The target is a TPR repeat-containing protein from Methanobrevibacter, or possibly one domain of it: MQFDELMEKGDQARKDRNYEEALDWYQKALKEDKRRSEAWNMKASTLGLLGRPDEAIEAFDKSLELDFNNEQTWFLKGMTLFAVDRFNEADSCFDKAVNSDPHNPVYWKYKGMVLSQLGHNHDALECLDNALELNPDDEAILVFRHTVVEAIEKEDN

The starting binder has this sequence: MRPDDLADAFLWYYMLFDAREEARERARPRGPNPRPDRVRDRVIRRVIRLALRQDLRRALREARRRR

Backbone model:
Amino acid sequence: MQFDELMEKGDQARKDRNYEEALDWYQKALKEDKRRSEAWNMKASTLGLLGRPDEAIEAFDKSLELDFNNEQTWFLKGMTLFAVDRFNEADSCFDKAVNSDPHNPVYWKYKGMVLSQLGHNHDALECLDNALELNPDDEAILVFRHTVVEAIEKEDN
Amino acid sequence: MRPDDLADAFLWYYMLFDAREEARERARPRGPNPRPDRVRDRVIRRVIRLALRQDLRRALREARRRR
């Protein structure tokens, strides 16, 4: 079975929410061609859905070795690291995402959130304000920004 | 990444944050005077979970608009 057919079967299994089956199809696709970054990305995302974040991070790293400038892959790796409290690594990944596509408010939003978790509240506020400039109607950013402003006020007092 | 794949990603991120929050609640000290830092941290994590839910809903809406 050819690489594209294996990927399509994995994609269908994911749509059906059969994530173990999807992972098996994506791993078969990688046996046919391990130099395709999209297969590593689909493997990583499926591992995330299966609750296996450390393996997901490893698969994202393989994808980035093949396609270093993929801002979406950097963002997804950053989100996975964020979810497991590896905040410094998540911030570095979000840097790659915003530097490659500074017009995506979601990248700024989650970079600001991770900077807040690191206690870098002035940098967090700047990122959240960039996100709001790009998407002014995002209520979650407005609520989160309030927590950051309160933290800054405590620091200055 | 396709809109359906992004929706699945935000679902997975929300579920992981939720599971870790439950683990933190099981380990939370049961003192009568909780430290303010721990209360603030819980509020922040709830806001992050709400943000993930909002982004999931947005991704699902975008996927439906594409049919």
């Amino acid at each position: 079975m050819q690489f594209d057919e294996l990927m399509e079967k994995g994609d269908q299994a994911r749509k059906d929410r059969n994530y173990e089956e999807a992972l098996d199809w994506y791993q078969k696709a990688l046996k046919e061609d391990k130099r395709r970054s999209e297969a590593w990305n689909m493997k990583a995302s499926t591992l995330g859905l299966l609750g296996r974040p450390d393996e997901a991070i490893e698969a994202f790293d393989k994808s980035l070795e093949l396609d270093f400038n993929n801002e979406q892959t950097w963002f997804l790796k950053g989100m996975t690291l964020f979810a497991v409290d590896r905040f410094n690594e998540a911030d570095s990944c979000f840097d790659k995402a915003v530097n490659s596509d500074p017009h995506n408010p979601v990248y700024w939003k989650y970079k600001g959130m991770v900077l807040s978790q690191l206690g870098h509240n002035h940098d967090a506020l700047e990122c959240l304000d960039n996100a709001l400039e790009l998407n002014p109607d995002d209520e979650a950013i407005l609520v989160f920004r309030h927590t950051v402003v309160e933290a800054i006020e405590k620091e200055d007092n | 990444m396709r809109p359906d794949d992004l929706a699945d990603a935000f679902l997975w991120y929300y579920m992981l944050f939720d599971a870790r929050e439950e683990a933190r609640e099981r380990a939370r000290p049961r003192g009568p005077n909780p430290r303010p830092d721990r209360v603030r941290d819980r509020v922040i994590r709830r806001v992050i979970r709400l943000a993930l839910r909002q982004d999931l809903r947005r991704a699902l809406r975008e996927a439906r608009r594409r049919r």

The binder lays two helices against the target. On the first, Phe10, Trp12, Tyr13 and Leu16 cover a largely nonpolar surface, flanked by salt bridges to target Arg14 and Asp85. The second runs across target Tyr110, Met113 and Phe144. No binding has been measured: every structure and outcome here is a prediction. Each design edits the parent, the best binder so far, and edited residues are always the binder's.

What happens with Asp8→Ser, Phe17→Leu, Ile44→Gly and Ile48→Glu? Asp8 pairs with target Arg14, Phe17 has no steady partner, and both isoleucines rest on target Phe144.

Result: The design ranks far lower, with no reliable placement on the target. Lost nonpolar packing and a helix-loosening glycine are plausible causes, though the edits cannot be separated.

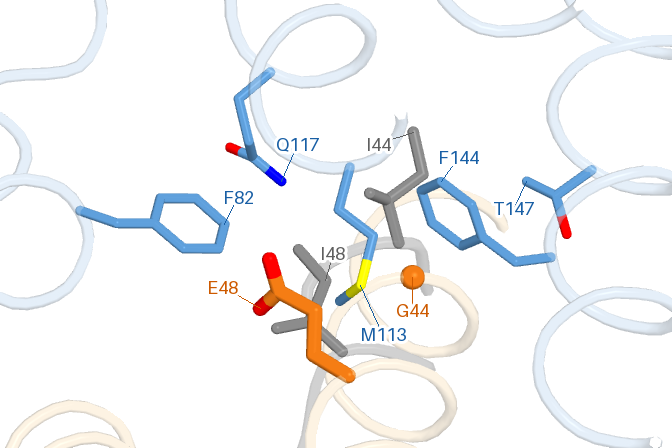
Ile48→Glu and Ile44→Gly near target Phe82, Phe144 and Thr147, with old side chains gray, new ones orange and target residues blue. Dashes in these pictures mark polar contacts in a single prediction; the text follows the consensus of the predictions, so the two can differ.

Does Phe17→Ile alone matter, given that this first-helix phenylalanine makes no lasting target contact?

Result: Predicted binding is weaker. Ile17 reaches target Ala83, but binder Ala51 loses its backbone hydrogen bond to target Tyr110. The local contacts do not explain the drop.

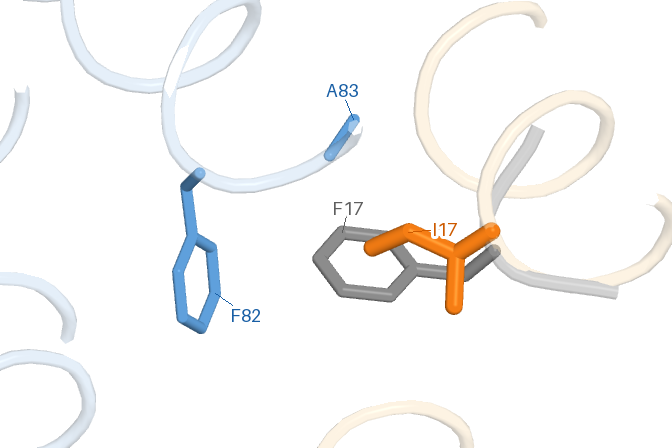
Phe17→Ile beside target Phe82 and Ala83.

What about Ala51→Asp? This second-helix alanine sits against target Met113, and its backbone bonds to Tyr110.

Result: The edit is predicted to destabilize the complex greatly, leaving no credible binding arrangement. The spot probably has neither room for a carboxylate nor enough water to solvate it.

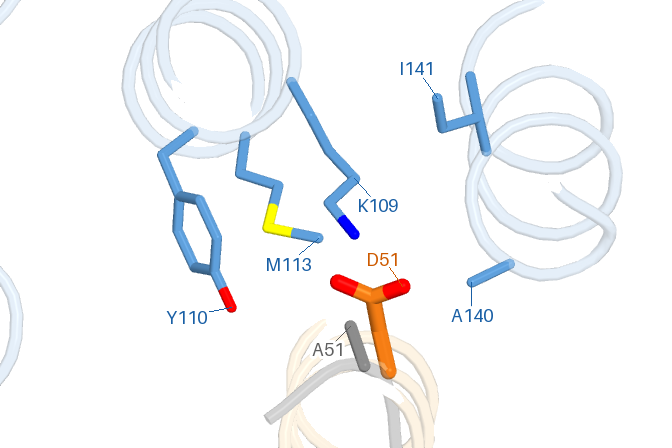
Ala51→Asp among target Lys109, Tyr110 and Met113.

What does Met1→Leu do? The terminal methionine touches target Leu76 and hydrogen-bonds through its backbone to Gln72.

Result: The ranking is essentially unchanged, and the parent stays. Leucine keeps both contacts and also leans on Gln72, so either nonpolar side chain seems adequate.

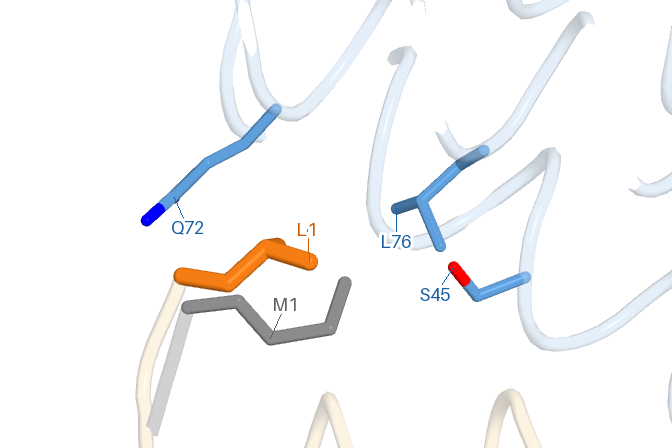
Met1→Leu near target Gln72 and Leu76.

How does Arg20→Ile fare? From the first helix, the arginine pairs with target Asp85, lies on Val84 and bonds to the backbone of Ala83.

Result: The modelled interaction gets weaker. Isoleucine only grazes Ala83 and Val84, and the binder's Ala51 backbone bond disappears. Arginine's reach and charge probably suit this acidic loop better.

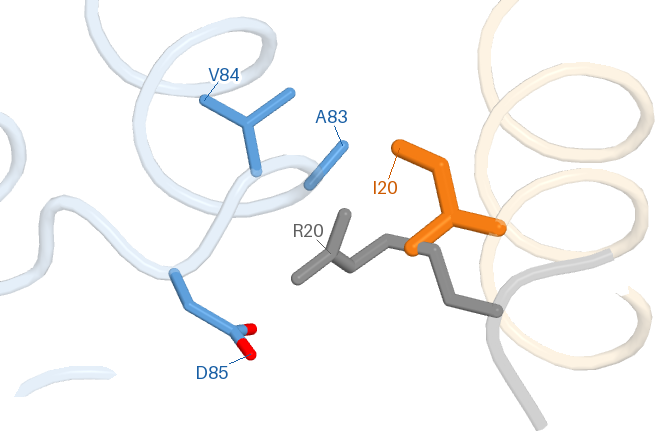
Arg20→Ile beside target Ala83, Val84 and Asp85.

What if Tyr13→Lys, Arg20→Trp, Leu52→Asp and Arg58→Ala come together? Tyr13 covers target Leu76, Met79 and Thr80, Leu52 meets Tyr110, and the arginines pair with Asp85 and Asp138.

Result: The predicted effect is strongly negative, and the binder's position becomes uncertain. Charging nonpolar contacts while removing salt bridges offers several possible causes.

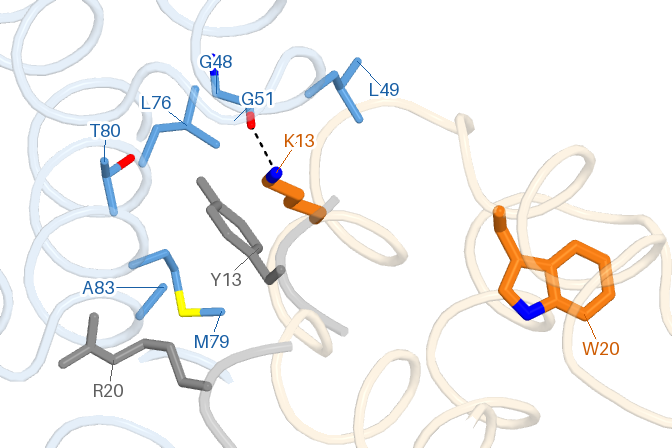
Tyr13→Lys and Arg20→Trp with target Leu76, Met79, Thr80 and Ala83.

And Tyr13→Phe? Besides its ring packing, the tyrosine hydrogen-bonds to the backbone of target Leu76.

Result: This design ranks higher and becomes the parent. Phe13 keeps Leu76 and Met79 without the hydrogen bond. Binder Trp12 gains target Phe60, while binder Arg20 loses its bond to Ala83. The hydroxyl may have cost more to bury than its bond repaid.

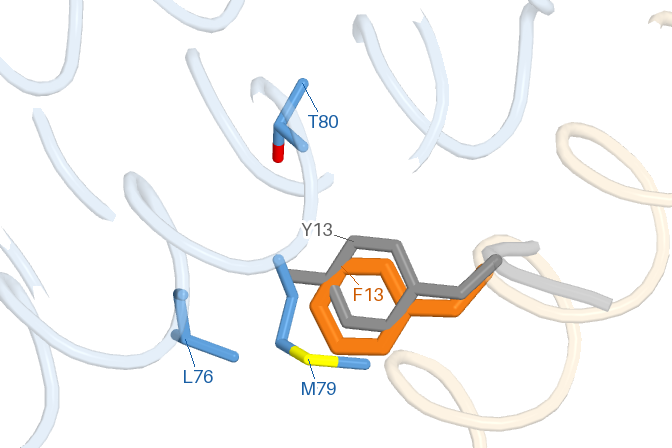
Tyr13→Phe against target Leu76, Met79 and Thr80.

What follows from Phe13→Arg, Asp37→Trp, Leu52→Gln and Arg58→Glu? Phe13 rests on target Leu76 and Met79, and Leu52 on Tyr110. Asp37 has no regular partner, and Arg58 now lies near the like-charged target Lys109.

Result: Predicted binding is much weaker, with no dependable model of the complex. Polar replacements at positions 13 and 52 are likely contributors, although neither is isolated.

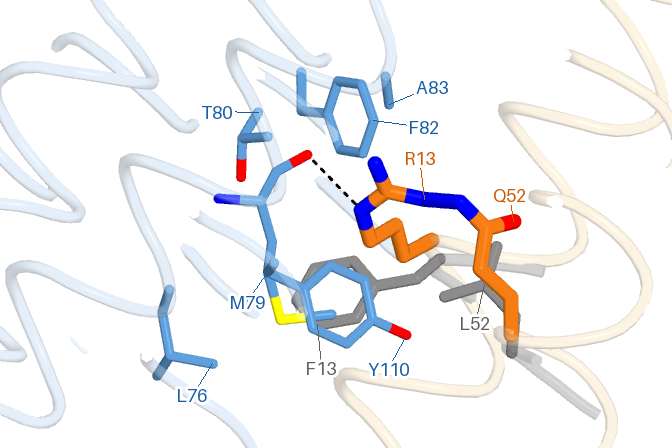
Phe13→Arg and Leu52→Gln near target Leu76, Met79 and Tyr110.

How do Arg20→Glu, Ala51→Glu and Asp55→Asn combine? Arg20 pairs with target Asp85, Ala51 nestles against Met113, and Asp55 bonds to Lys109 and Tyr110.

Result: The design falls far below the parent and finds no convincing placement. Glu20 would face another acid, Asn55 cannot form a salt bridge, and Glu51 recalls the earlier aspartate there.

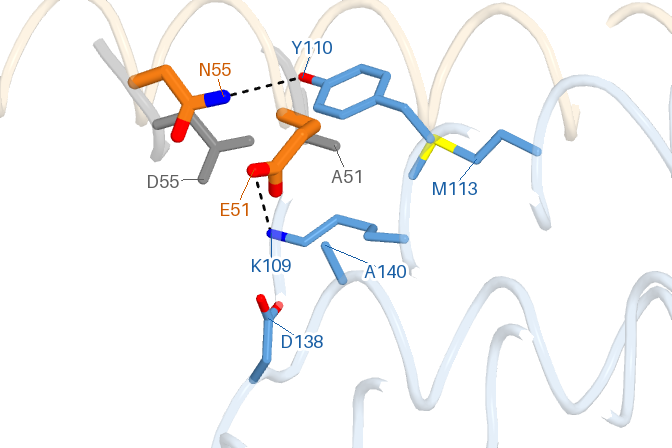
Ala51→Glu and Asp55→Asn with target Lys109, Tyr110, Met113 and Asp138.

What of Phe13→Lys, Leu16→Phe, Arg20→Trp and Ile48→Ser? The first three line the target surface around Met79, Pro53 and Asp85, while Ile48 fits among Phe82, Met113, Gln117 and Phe144.

Result: These edits are predicted to destabilize the complex severely, and its geometry is unresolved. Disturbing the packing of both helices at once is a likely reason.

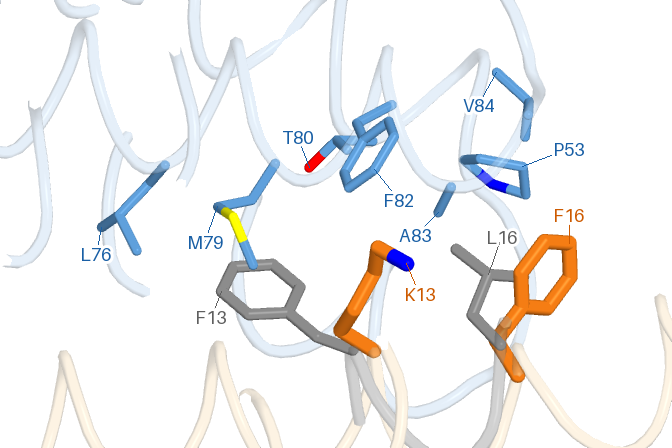
Phe13→Lys and Leu16→Phe near target Pro53, Met79 and Ala83.

Where do Asp8→Glu, Arg35→Ser, Val43→Arg and Val47→Glu lead? Asp8 pairs with target Arg14, and Val47 touches Val143 and Phe144. Neither Arg35, in the loop, nor Val43 has a steady partner.

Result: The modelled interaction gets stronger, and all four edits carry forward. Glu8 keeps its salt bridge and Ser35 stays free. Arg43 pairs with target Glu150, and both it and Glu47 hydrogen-bond to Thr147, with Glu47 retaining valine's packing. These long side chains plausibly help by combining carbon contact with polar tips, though the credit cannot be divided.

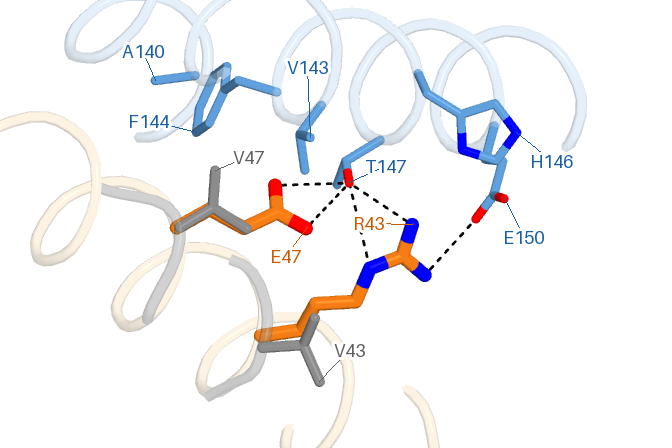
Val47→Glu and Val43→Arg along target Val143, Phe144, Thr147 and Glu150.

What happens with Arg20→Glu, Asp37→Ile, Arg40→Ala and Ala51→Tyr? Arg20 holds target Asp85 and Ala51 adjoins Tyr110 and Met113, while the other two lack lasting contacts.

Result: The ranking drops sharply, and no trustworthy arrangement emerges. Tyrosine may crowd position 51, and Glu20 may repel Asp85.

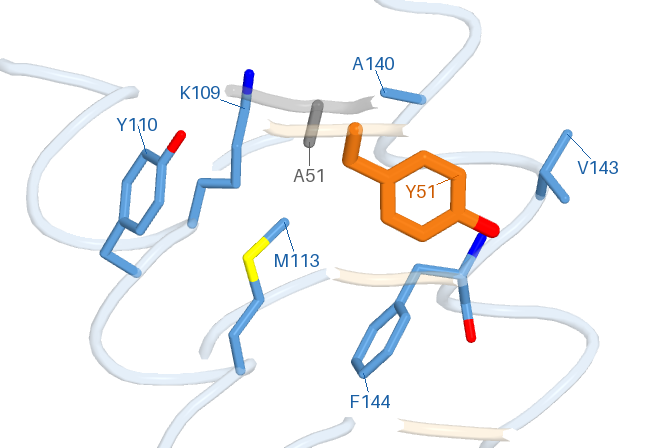
Ala51→Tyr among target Tyr110, Met113 and Phe144.

How about Leu16→Phe, Arg40→Lys and Leu52→Phe? Leu16 touches target Pro53 and Ala83, Leu52 touches Tyr110, and Arg40 is unengaged.

Result: The predicted effect is negative and large. Yet Phe16 adds target Gly51 and Val84, and Phe52 adds Met79, while Lys40 stays free. The contacts do not account for the loss, though the rings may be too bulky.

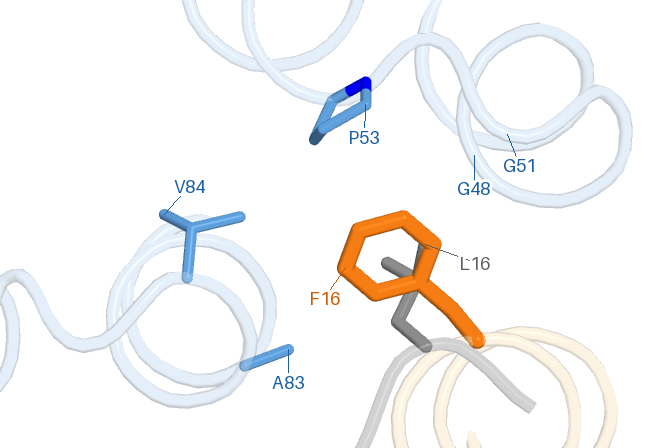
Leu16→Phe beside target Gly51, Pro53, Ala83 and Val84.

What do Arg20→Asn, Glu47→Asp, Leu52→Met and Asp55→Glu do together? Arg20 pairs with target Asp85, Glu47 spans Val143, Phe144 and Thr147, and Leu52 and Asp55 meet Tyr110, with Asp55 also binding Lys109.

Result: Predicted binding is far weaker. Asn20 offers only a hydrogen bond, and Asp47 loses Val143. Met52 adds Phe82, but Glu55 leaves Tyr110 while keeping Lys109, and binder Ala51 loses both partners. The second helix seems less well seated.

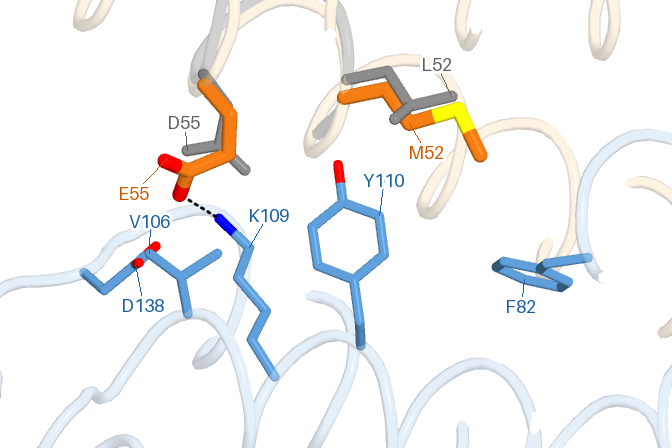
Asp55→Glu and Leu52→Met around target Phe82, Lys109 and Tyr110.

What does Glu47→Asp do alone? The glutamate lies over target Val143 and Phe144 and bonds to Thr147.

Result: It ranks lower. Aspartate keeps Phe144 and the hydrogen bond but misses Val143, and the binder's Ala51 backbone bond goes too. With charge unchanged, side-chain length probably matters.

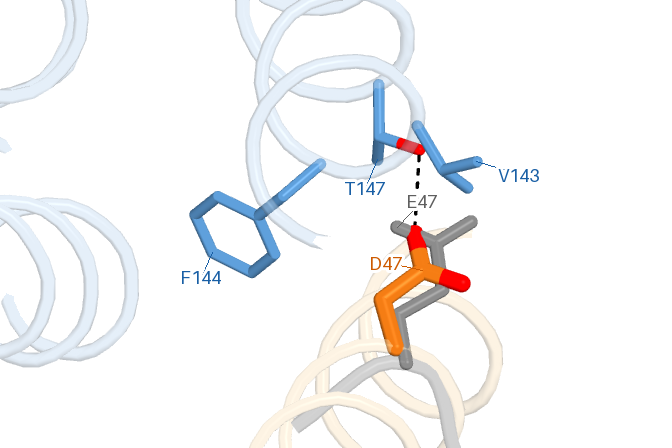
Glu47→Asp by target Val143, Phe144 and Thr147.

What comes of Arg2→Asn, Trp12→Ala and Leu52→Met? Arg2 pairs with target Asp11, Trp12 spreads over Ser45, Gly48, Leu49, Phe60 and Thr80, and Leu52 meets Tyr110.

Result: The predicted effect is roughly neutral, so the parent remains. Asn2 has no partner, Ala12 keeps only Gly48 and Leu49, and the binder's Ala51 backbone bond is lost. New packing may compensate: Met52 reaches target Phe82, and binder Leu11 and Leu16 reach target Leu49 and Gly51.

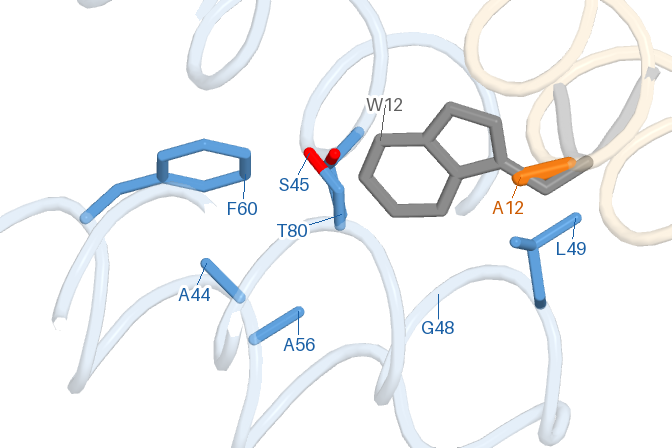
Trp12→Ala with target Ser45, Gly48, Leu49, Phe60 and Thr80.

And Glu8→Ala, Arg43→Lys and Leu52→Asp? Glu8 pairs with target Arg14, Arg43 engages Thr147 and Glu150, and Leu52 rests on Tyr110.

Result: The modelled interaction gets much weaker. Ala8 touches Leu49, Lys43 scarcely reaches arginine's partners, and Asp52 trades packing for a hydrogen bond to Tyr110. Lost salt bridges and a poorly solvated charge could each contribute.

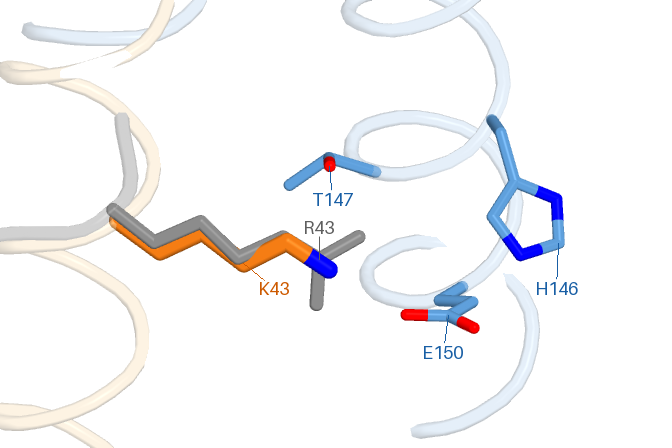
Arg43→Lys near target Thr147 and Glu150.

How do Ile44→Leu, Leu52→Met and Ala59→Tyr fare? Along the second helix, Ile44 lies on target Phe144 and Thr147, Leu52 meets Tyr110, and Ala59 has no steady contact.

Result: The edits are predicted to stabilize the complex, making this the parent. Leu44 keeps the same partners, Met52 adds a backbone hydrogen bond to Tyr110, and Tyr59 just brushes Val106. Binder Arg40 also settles on target Ala151. The helix may fit better, but Met52 has appeared with mixed outcomes and cannot take sole credit.

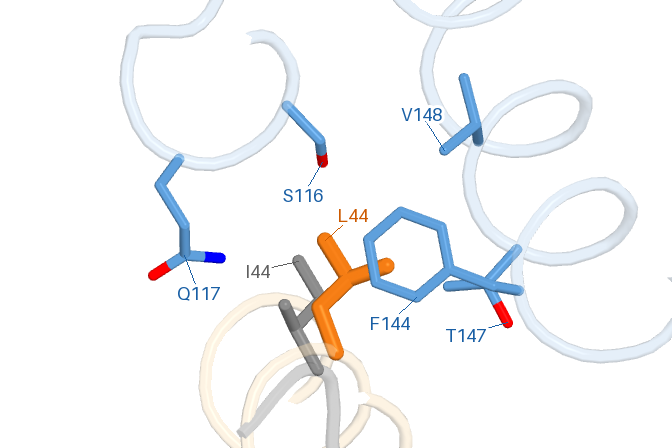
Ile44→Leu beside target Phe144, Thr147 and Val148.

What about Leu16→Met, Phe17→Ile and Glu22→Arg? Leu16 touches target Pro53 and Ala83, Phe17 now touches Ala83 too, and Glu22 has no partner.

Result: Predicted binding is about the same, and the parent is kept. Met16 and Ile17 preserve those contacts, and Arg22 stays free. The earlier cost of Ile17 evidently depends on context or is offset here.

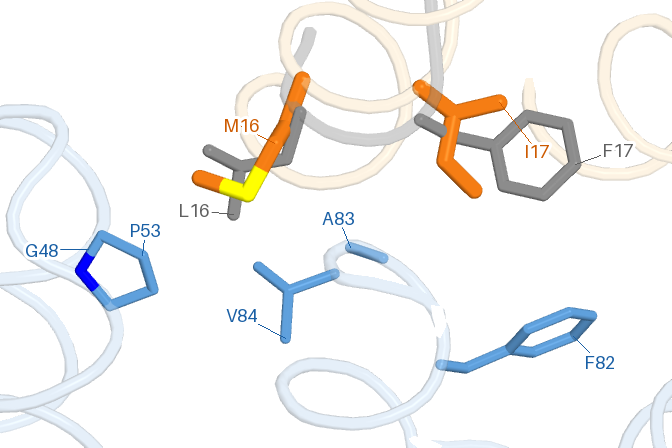
Leu16→Met and Phe17→Ile near target Pro53 and Ala83.

The best design overall carries Asp8→Glu, Tyr13→Phe, Arg35→Ser, Val43→Arg, Ile44→Leu, Val47→Glu, Leu52→Met and Ala59→Tyr. It ranks far above the start, and its interface is predicted with confidence: MRPDDLAEAFLWFYMLFDAREEARERARPRGPNPSPDRVRDRRLRREIRLAMRQDLRRYLREARRRR

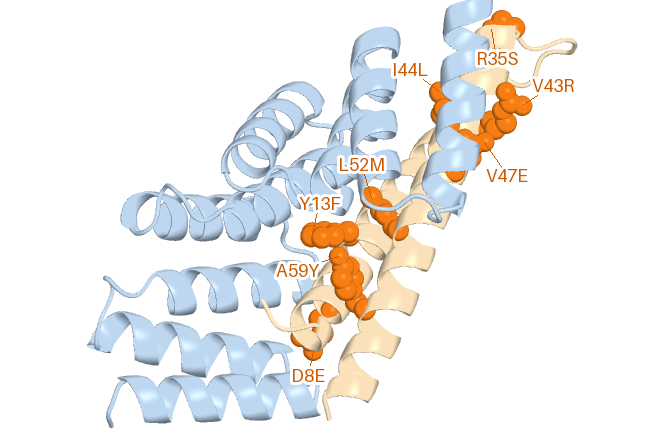
The final complex, with the target pale blue, the binder pale orange and side chains that differ from the start as orange spheres.

What, then, does this target want? The predictions favor nonpolar packing from both helices. On the first, that means phenylalanine over tyrosine at position 13, against target Leu76 and Met79, and leucine or methionine at 16. Trp12 makes broad contact but can be replaced in at least one combination. On the second, they favor aliphatic residues at 44 and 48 against target Phe144, a small alanine at 51 by Met113, and methionine or leucine at 52 on Tyr110.

Around this core, they favor polar groups with the reach to meet their partners: binder Arg20 to target Asp85, Glu47 to Thr147 and, on less direct evidence, Arg43 to Glu150, Asp55 to Lys109 and Tyr110, and an acid at 8 to Arg14. They disfavor an acid at 51, a shorter side chain at 47 and isoleucine at 20. Combined edits also caution against charges at 13, 48 and 52, and against large rings at 16, 51 and 52, even where those rings add contacts.